User: The target is a ribbon-helix-helix protein CopG domain-containing protein from Oceanospirillaceae.
Target sequence: MLNKSQSISVRLSAEDYDYLMHIEQNGAVTQSEKVRELIRMTREQIGTQSFTRAYLCASDAVAPYRALSKDIPDTRSDIVDGILDFIDEAAAAVQATEKNDQFVSQLEQRLLPVSENLLARLLPSFLQSQTAQLANAENITPRAERIRHLIAQLQTPIRKE
Starting minibinder: GFEEIRRERKRELQQAAEELIRELLSILERFLDDLENGVDVDEAFARFLRRFFRAILRFALRLHRIFSKYDERFEEEEEAENNN

Predicted structure:
Amino acid sequence: MLNKSQSISVRLSAEDYDYLMHIEQNGAVTQSEKVRELIRMTREQIGTQSFTRAYLCASDAVAPYRALSKDIPDTRSDIVDGILDFIDEAAAAVQATEKNDQFVSQLEQRLLPVSENLLARLLPSFLQSQTAQLANAENITPRAERIRHLIAQLQTPIRKE
Amino acid sequence: GFEEIRRERKRELQQAAEELIRELLSILERFLDDLENGVDVDEAFARFLRRFFRAILRFALRLHRIFSKYDERFEEEEEAENNN
């Protein structure tokens, strides 16, 4: 059953009415469309403020870890930085997501691009791409050697049709 | 006070971050172990992705609980100050 509409009736001052009737964003023409557009804009503003606040709270919490990386030259790690950047963005995504019946689905949608960015930072570093910055390559070198060895074994021609 | 609530939230966020870092590094190591143990590359990567996204969702839900908890405590502290 698709019974989702509700209606309200309000009395507006002439000033507020004139303001409402000037709303044209997203092709709003009728009074109802203009009210819905105003509500949408307000919700977007609130979501943006929550996003920024949560981003900054997470960033403040992880700031000591970022500072350690900056204080010691050549100790930057794309793995660590990638995870720290993800933490900031995940906090923002959680707080920007409306708490309703679709919360998990909407959070998933927001997290997918953030997670893709994290993977793009992690996999090259784990595989020791030339563009990856590691604090100490020896933390990865034995793992990279094992992967290279396994890839070489898999490329040995044993495939037959 | 508000400052103490903010400090406690910061500590919980730091703990969550440290646990996520450890968990993600463990998941990467399991991916390498699967490859070394002869798991097919496509299957090993599928296991890695499933573990990775499960950890991501668990972390996001933990963040939700942390922010909800401290948002409630801020509201309680604000009400207490307004009643004085």

Reply: All structures and binding effects here come from computation, not experiment.

User: Does A17M/L63F compromise binding relative to the starting design?

Reply: Yes, it is predicted to, so the start remains the current lead. The binder's Ala17 only grazes target Val62 and Ile87, while its Leu63 rests on target Ala90 and Ala91. Both replacements are bulkier and may crowd the helices, but the mutant has no reliable pose to show this.

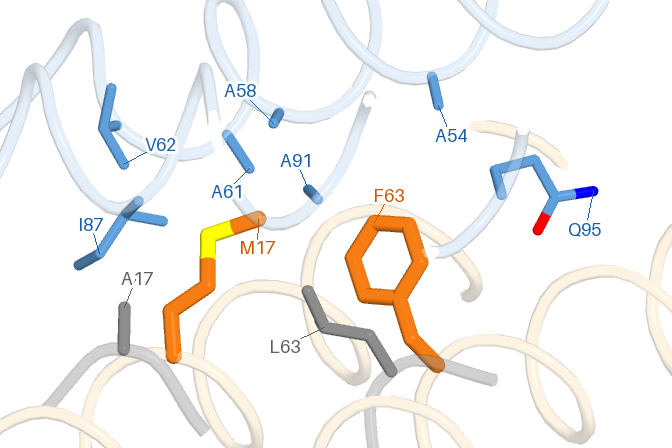
A17M/L63F near target Val62, Ile87 and Ala91, with old side chains gray, new ones orange and target residues blue. The close-ups each come from a single predicted structure, whose polar contacts are dashed; the text goes by what most predictions agree on, which may be fewer bonds.

User: Does L13W/E36T make the association less stable?

Reply: Yes, the predicted association is less stable. In the current lead, Leu13 lies against target Cys57 and Ala61, and Glu36 forms a salt bridge with target Arg146. Tryptophan may be too large, and threonine lacks the charge for that bridge. The mutant's placement is uncertain, so either could be responsible.

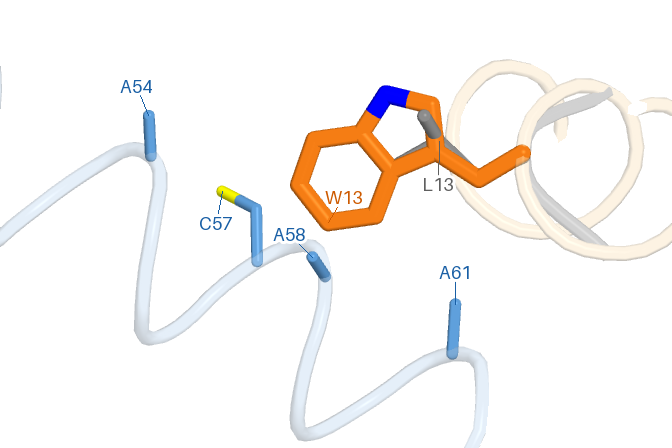
L13W laid onto the earlier pose, beside target Cys57 and Ala61.

User: Does F52I/H64L strengthen the binder's hold?

Reply: No, predicted binding gets weaker. Binder Phe52 covers target Leu118 and Leu119, and binder His64 meets target Lys99 and Phe103. Isoleucine has less reach than the ring, and leucine cannot hydrogen-bond through its side chain. Either might matter, though no dependable complex emerges.

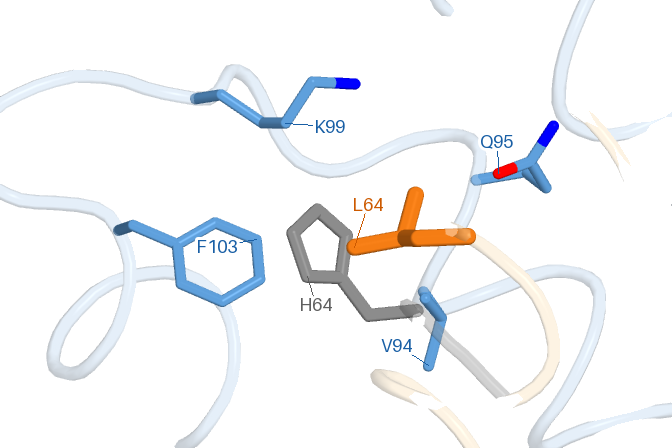
H64L near target Lys99 and Phe103.

User: Does K10P/L20S compromise binding?

Reply: Yes, the model has it binding less well, with no settled pose. The binder gives up Lys10's salt bridge to target Asp60 and Leu20's hydrophobic contact with target Phe86 and Ile87. Proline may also disrupt the first helix, while serine is small and polar for such an oily patch.

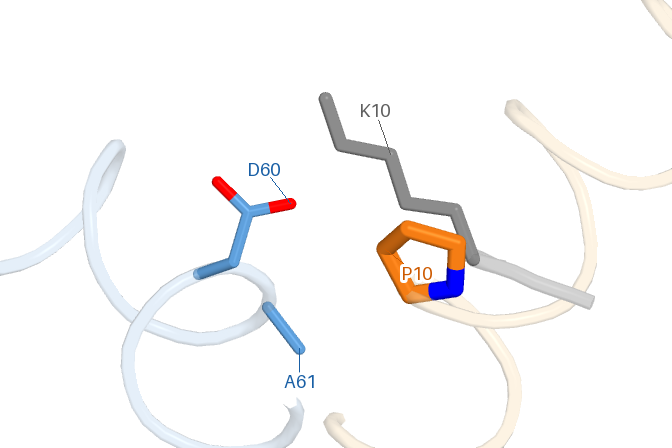
K10P beside target Asp60 and Ala61.

User: Does F52V/A60W destabilize the complex?

Reply: Yes, computed stability falls, and the starting design stays ahead. Valine shrinks the binder's cover over target Leu118 and Leu119. Binder Ala60 only brushes target Val94, Leu107 and Leu111, but that need not mean a tryptophan fits. Without a trustworthy pose, lost packing and crowding both remain possible.

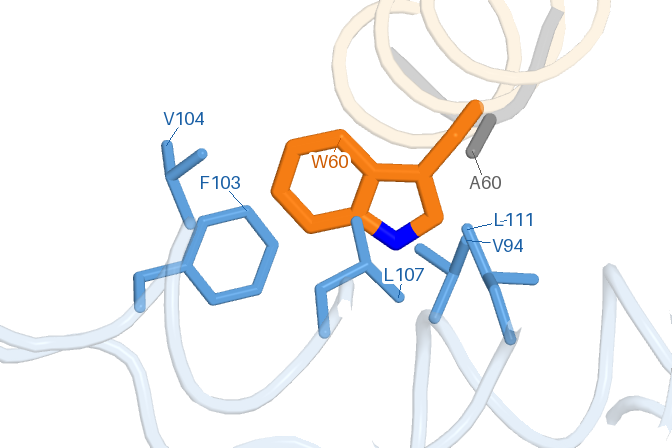
A60W laid onto the earlier pose, near target Val94, Leu107 and Leu111.

User: Does K10N/L25F/H64N strengthen the hold?

Reply: Yes, predicted binding is much stronger, and this mutant becomes the current lead. Binder Phe25 packs against target Ile79, which leucine hardly reached. Binder Asn64 keeps the contact with target Phe103, adds Val94 and hydrogen-bonds to Lys99. Binder Asn10 trades the salt bridge with target Asp60 for a hydrogen bond, and Leu13 loses target Cys57. The new packing and polar pairing plausibly outweigh the losses, but no edit is tested alone.

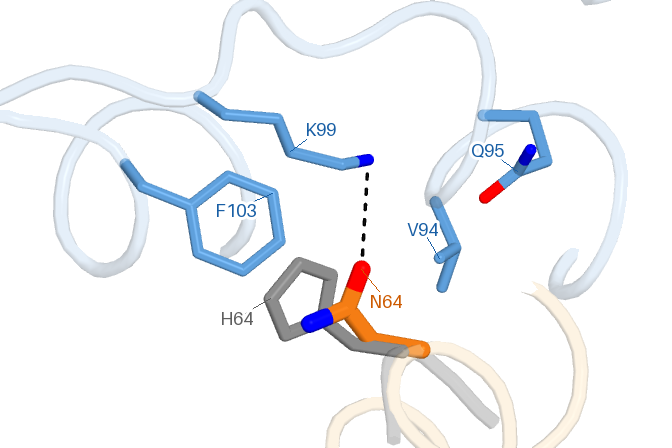
H64N among target Val94, Lys99 and Phe103.

User: Does L24I/L32R compromise binding relative to the current lead?

Reply: No, it is a predicted improvement, and both edits carry forward. Binder Ile24 sits on target Ile83, as leucine did. Binder position 32 moves from target Arg143 and Ile147 to Phe126 and Gln130, where arginine's long stem and polar tip may suit the mixed surface. The binder's Phe25, Leu57 and Ala60 also pick up target Val80, Glu108 and Leu107, respectively, so the benefit may be spread out.

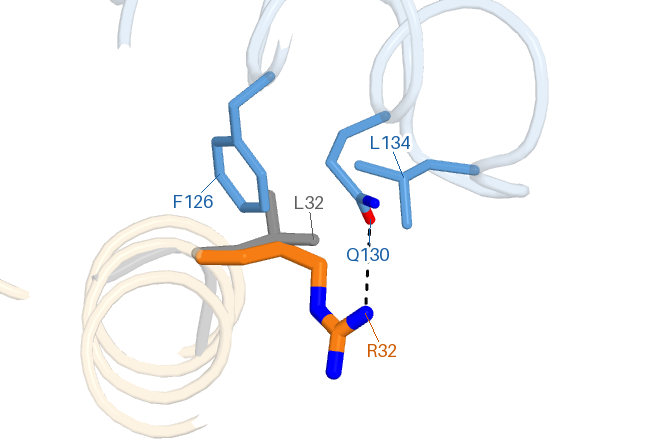
L32R near target Phe126, Gln130 and Leu134, with the old binder laid onto the new pose.

User: Does L20F/I56V make the association less stable?

Reply: No, modelled stability is about the same, and the current lead stays. Binder Phe20 touches target Ile83, Phe86 and Ile87 just as leucine did, and binder Val56 still reaches target Phe86. Other contacts shift a little. This patch seems to tolerate some resizing of hydrophobic side chains, though the edits could offset each other.

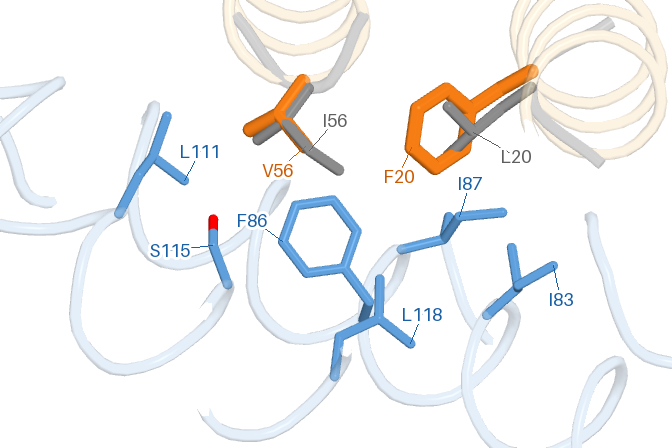
L20F/I56V around target Ile83, Phe86 and Ile87.

User: Does L35A/A60Y tighten the binder's grip?

Reply: No, binding is expected to be far weaker, and the pose becomes unreliable. Binder Leu35 has a backbone hydrogen bond to target Arg143, which alanine could in principle keep, so that contact doesn't explain the drop. Binder Ala60 already touches target Leu107, and tyrosine may overfill the space.

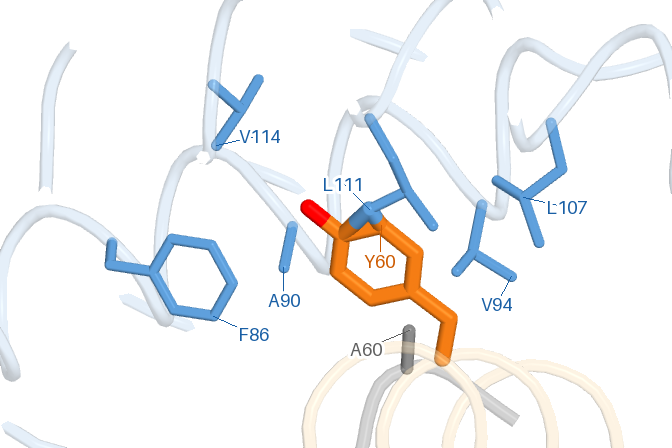
A60Y near target Val94, Leu107 and Leu111.

User: Does A17P/A60V compromise binding?

Reply: Yes, severely in the prediction, with no convincing binding mode. Binder Ala17 only skims target Val62, Tyr65 and Ile87, but proline there could kink the helix. Valine adds a branch where binder Ala60 meets target Leu107. Every enlargement at position 60 so far belongs to a poorer mutant, which suggests limited room, although each has a companion edit.

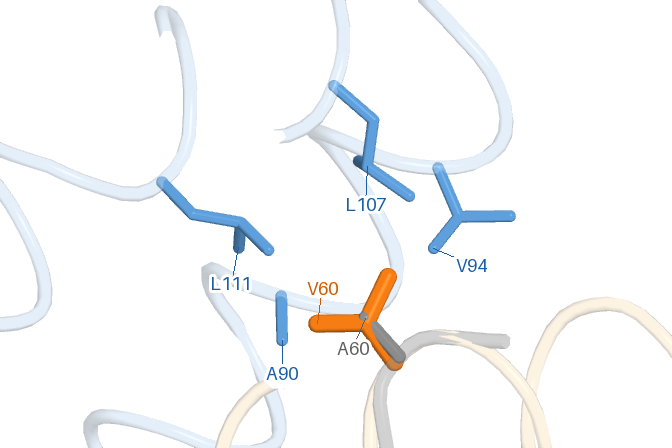
A60V laid onto the earlier pose, near target Val94, Leu107 and Leu111.

User: Does N10K/L57R make the complex less stable?

Reply: No, it is predicted to become more stable, making this the current lead. Restoring binder Lys10 brings back the salt bridge with target Asp60. Binder Arg57 forms a salt bridge with target Glu108, replacing leucine's packing against Val104 and Glu108. The binder's Leu13, Leu28 and Leu63 also gain target Cys57, Leu122 and Val94, respectively. Charge pairing probably helps, though the edits' shares can't be separated.

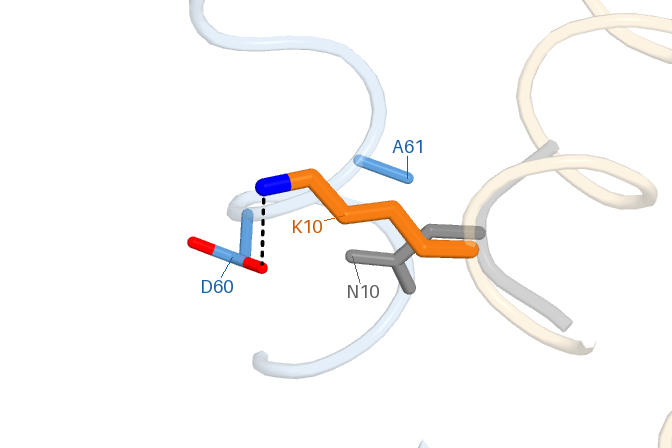
N10K beside target Asp60 and Ala61.

User: Does F25Y/F45Y strengthen the hold?

Reply: No, computed binding stays roughly where it was, so neither edit is kept. Binder Tyr25 retains target Ile79 and Val80 but loses Arg76. Binder Tyr45 retains target Leu150 but loses Leu123, Ile151 and Leu154, and Leu28 slips off target Leu122. The hydroxyls add no hydrogen bond to the target, and the contacts don't explain why thinner packing costs so little.

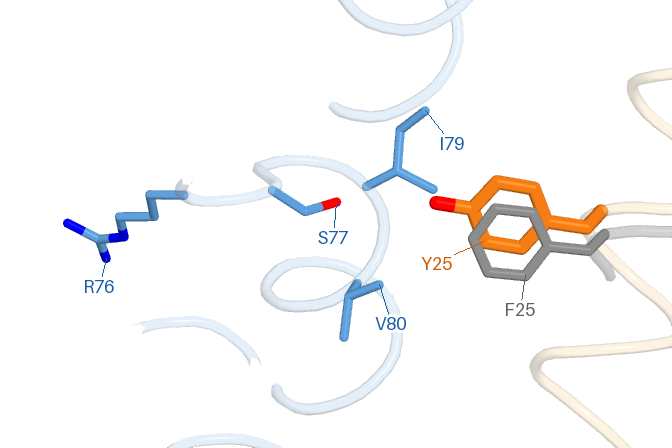
F25Y near target Arg76, Ile79 and Val80.

User: Does L28M/L63T compromise binding?

Reply: Yes, the predicted loss is large. Binder Leu28 fits against target Ile79, Leu122 and Phe126, and binder Leu63 against target Ala90, Ala91 and Val94. Methionine is more flexible, while threonine is shorter, more polar and less suited to a helix. Either could loosen the packing, but the mutant cannot be placed with confidence.

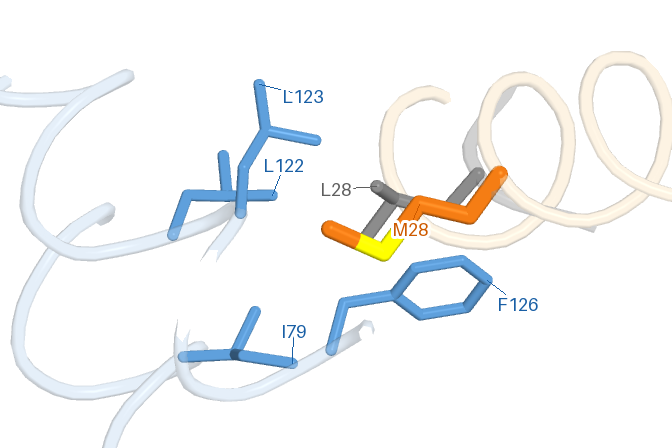
L28M laid onto the earlier pose, among target Ile79, Leu122 and Phe126.

User: Does I56A/F59Y destabilize the association?

Reply: Yes, it is modelled as far less stable, with an unresolved pose. Binder Ile56 and Phe59 both lean on target Phe86, and Phe59 also meets target Ile87. Alanine may fall short of a contact that valine could still make, and tyrosine may push a hydroxyl into a nonpolar patch.

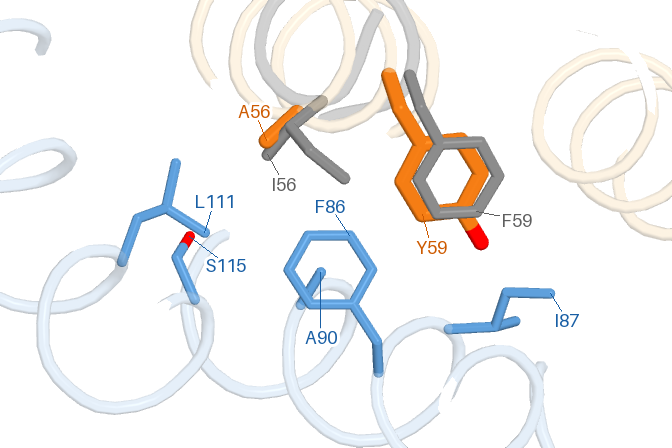
I56A/F59Y near target Phe86 and Ile87.

User: Does R9A/F25K strengthen the binder's hold?

Reply: No, predicted binding is much weaker. Binder Arg9 rests on target Cys57, whereas alanine makes no lasting contact. Binder Phe25 spans target Arg76, Ile79 and Val80, but lysine only grazes Val80 and may be repelled by Arg76. Some packing shifts elsewhere too, including lost contacts with target Leu122 and Leu123. Removing the ring is a plausible cause, though R9A may contribute.

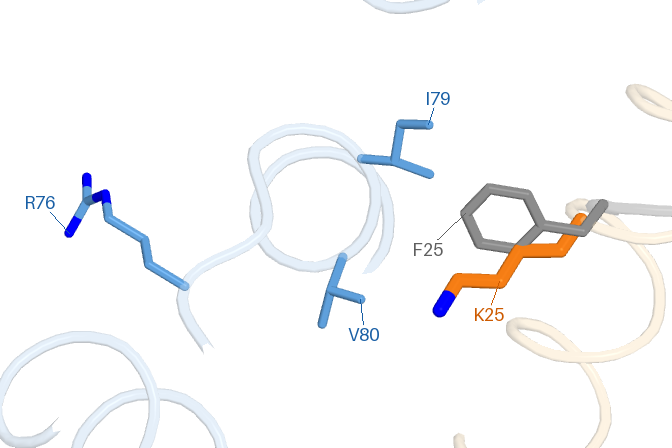
F25K near target Arg76, Ile79 and Val80.

User: Which design comes out best overall?

Reply: The lead reached with N10K/L57R, which has a confident modelled interface and is predicted to bind far better than the start. With Lys10 restored, its net edits are L24I/L25F/L32R/L57R/H64N.

Final sequence: GFEEIRRERKRELQQAAEELIREIFSILERFRDDLENGVDVDEAFARFLRRFFRAIRRFALRLNRIFSKYDERFEEEEEAENNN

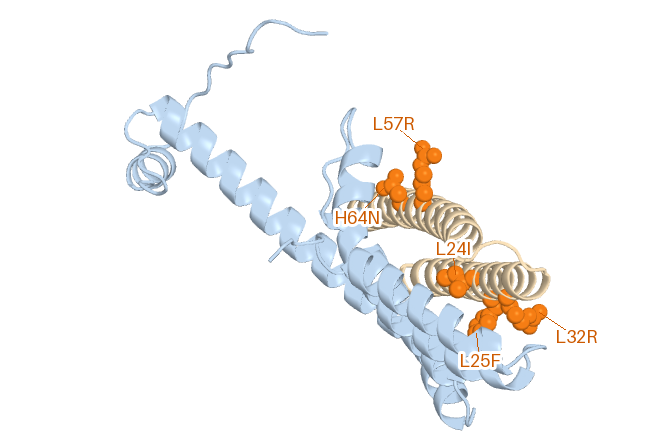
The final complex, with the target pale blue, the binder pale orange and side chains that differ from the start as orange spheres.

User: What does this target want from a binder?

Reply: The predictions favor a broad hydrophobic face across two helices, though combined edits leave individual preferences tentative. Binder Leu20, Ile21, Ile24, Ile56 and Phe59 cover target Ile83, Phe86 and Ile87. An aromatic ring at binder position 25 suits target Ile79 and Val80. Binder Phe45, Phe48, Phe52 and Phe53 line the leucine-rich surface around target Leu119 and Leu123, with leucines at binder positions 13, 28 and 63 extending the packing.

Around that face, the predictions favor matched polar groups: binder Lys10 and Arg57 opposite target Asp60 and Glu108, binder Asn64 beside target Lys99, and binder Arg32 by target Phe126 and Gln130.

They favor keeping alanine at binder positions 17 and 60, and avoiding proline in the first helix, lysine at 25, and sharply smaller or more polar side chains at 20, 52, 56 and 63.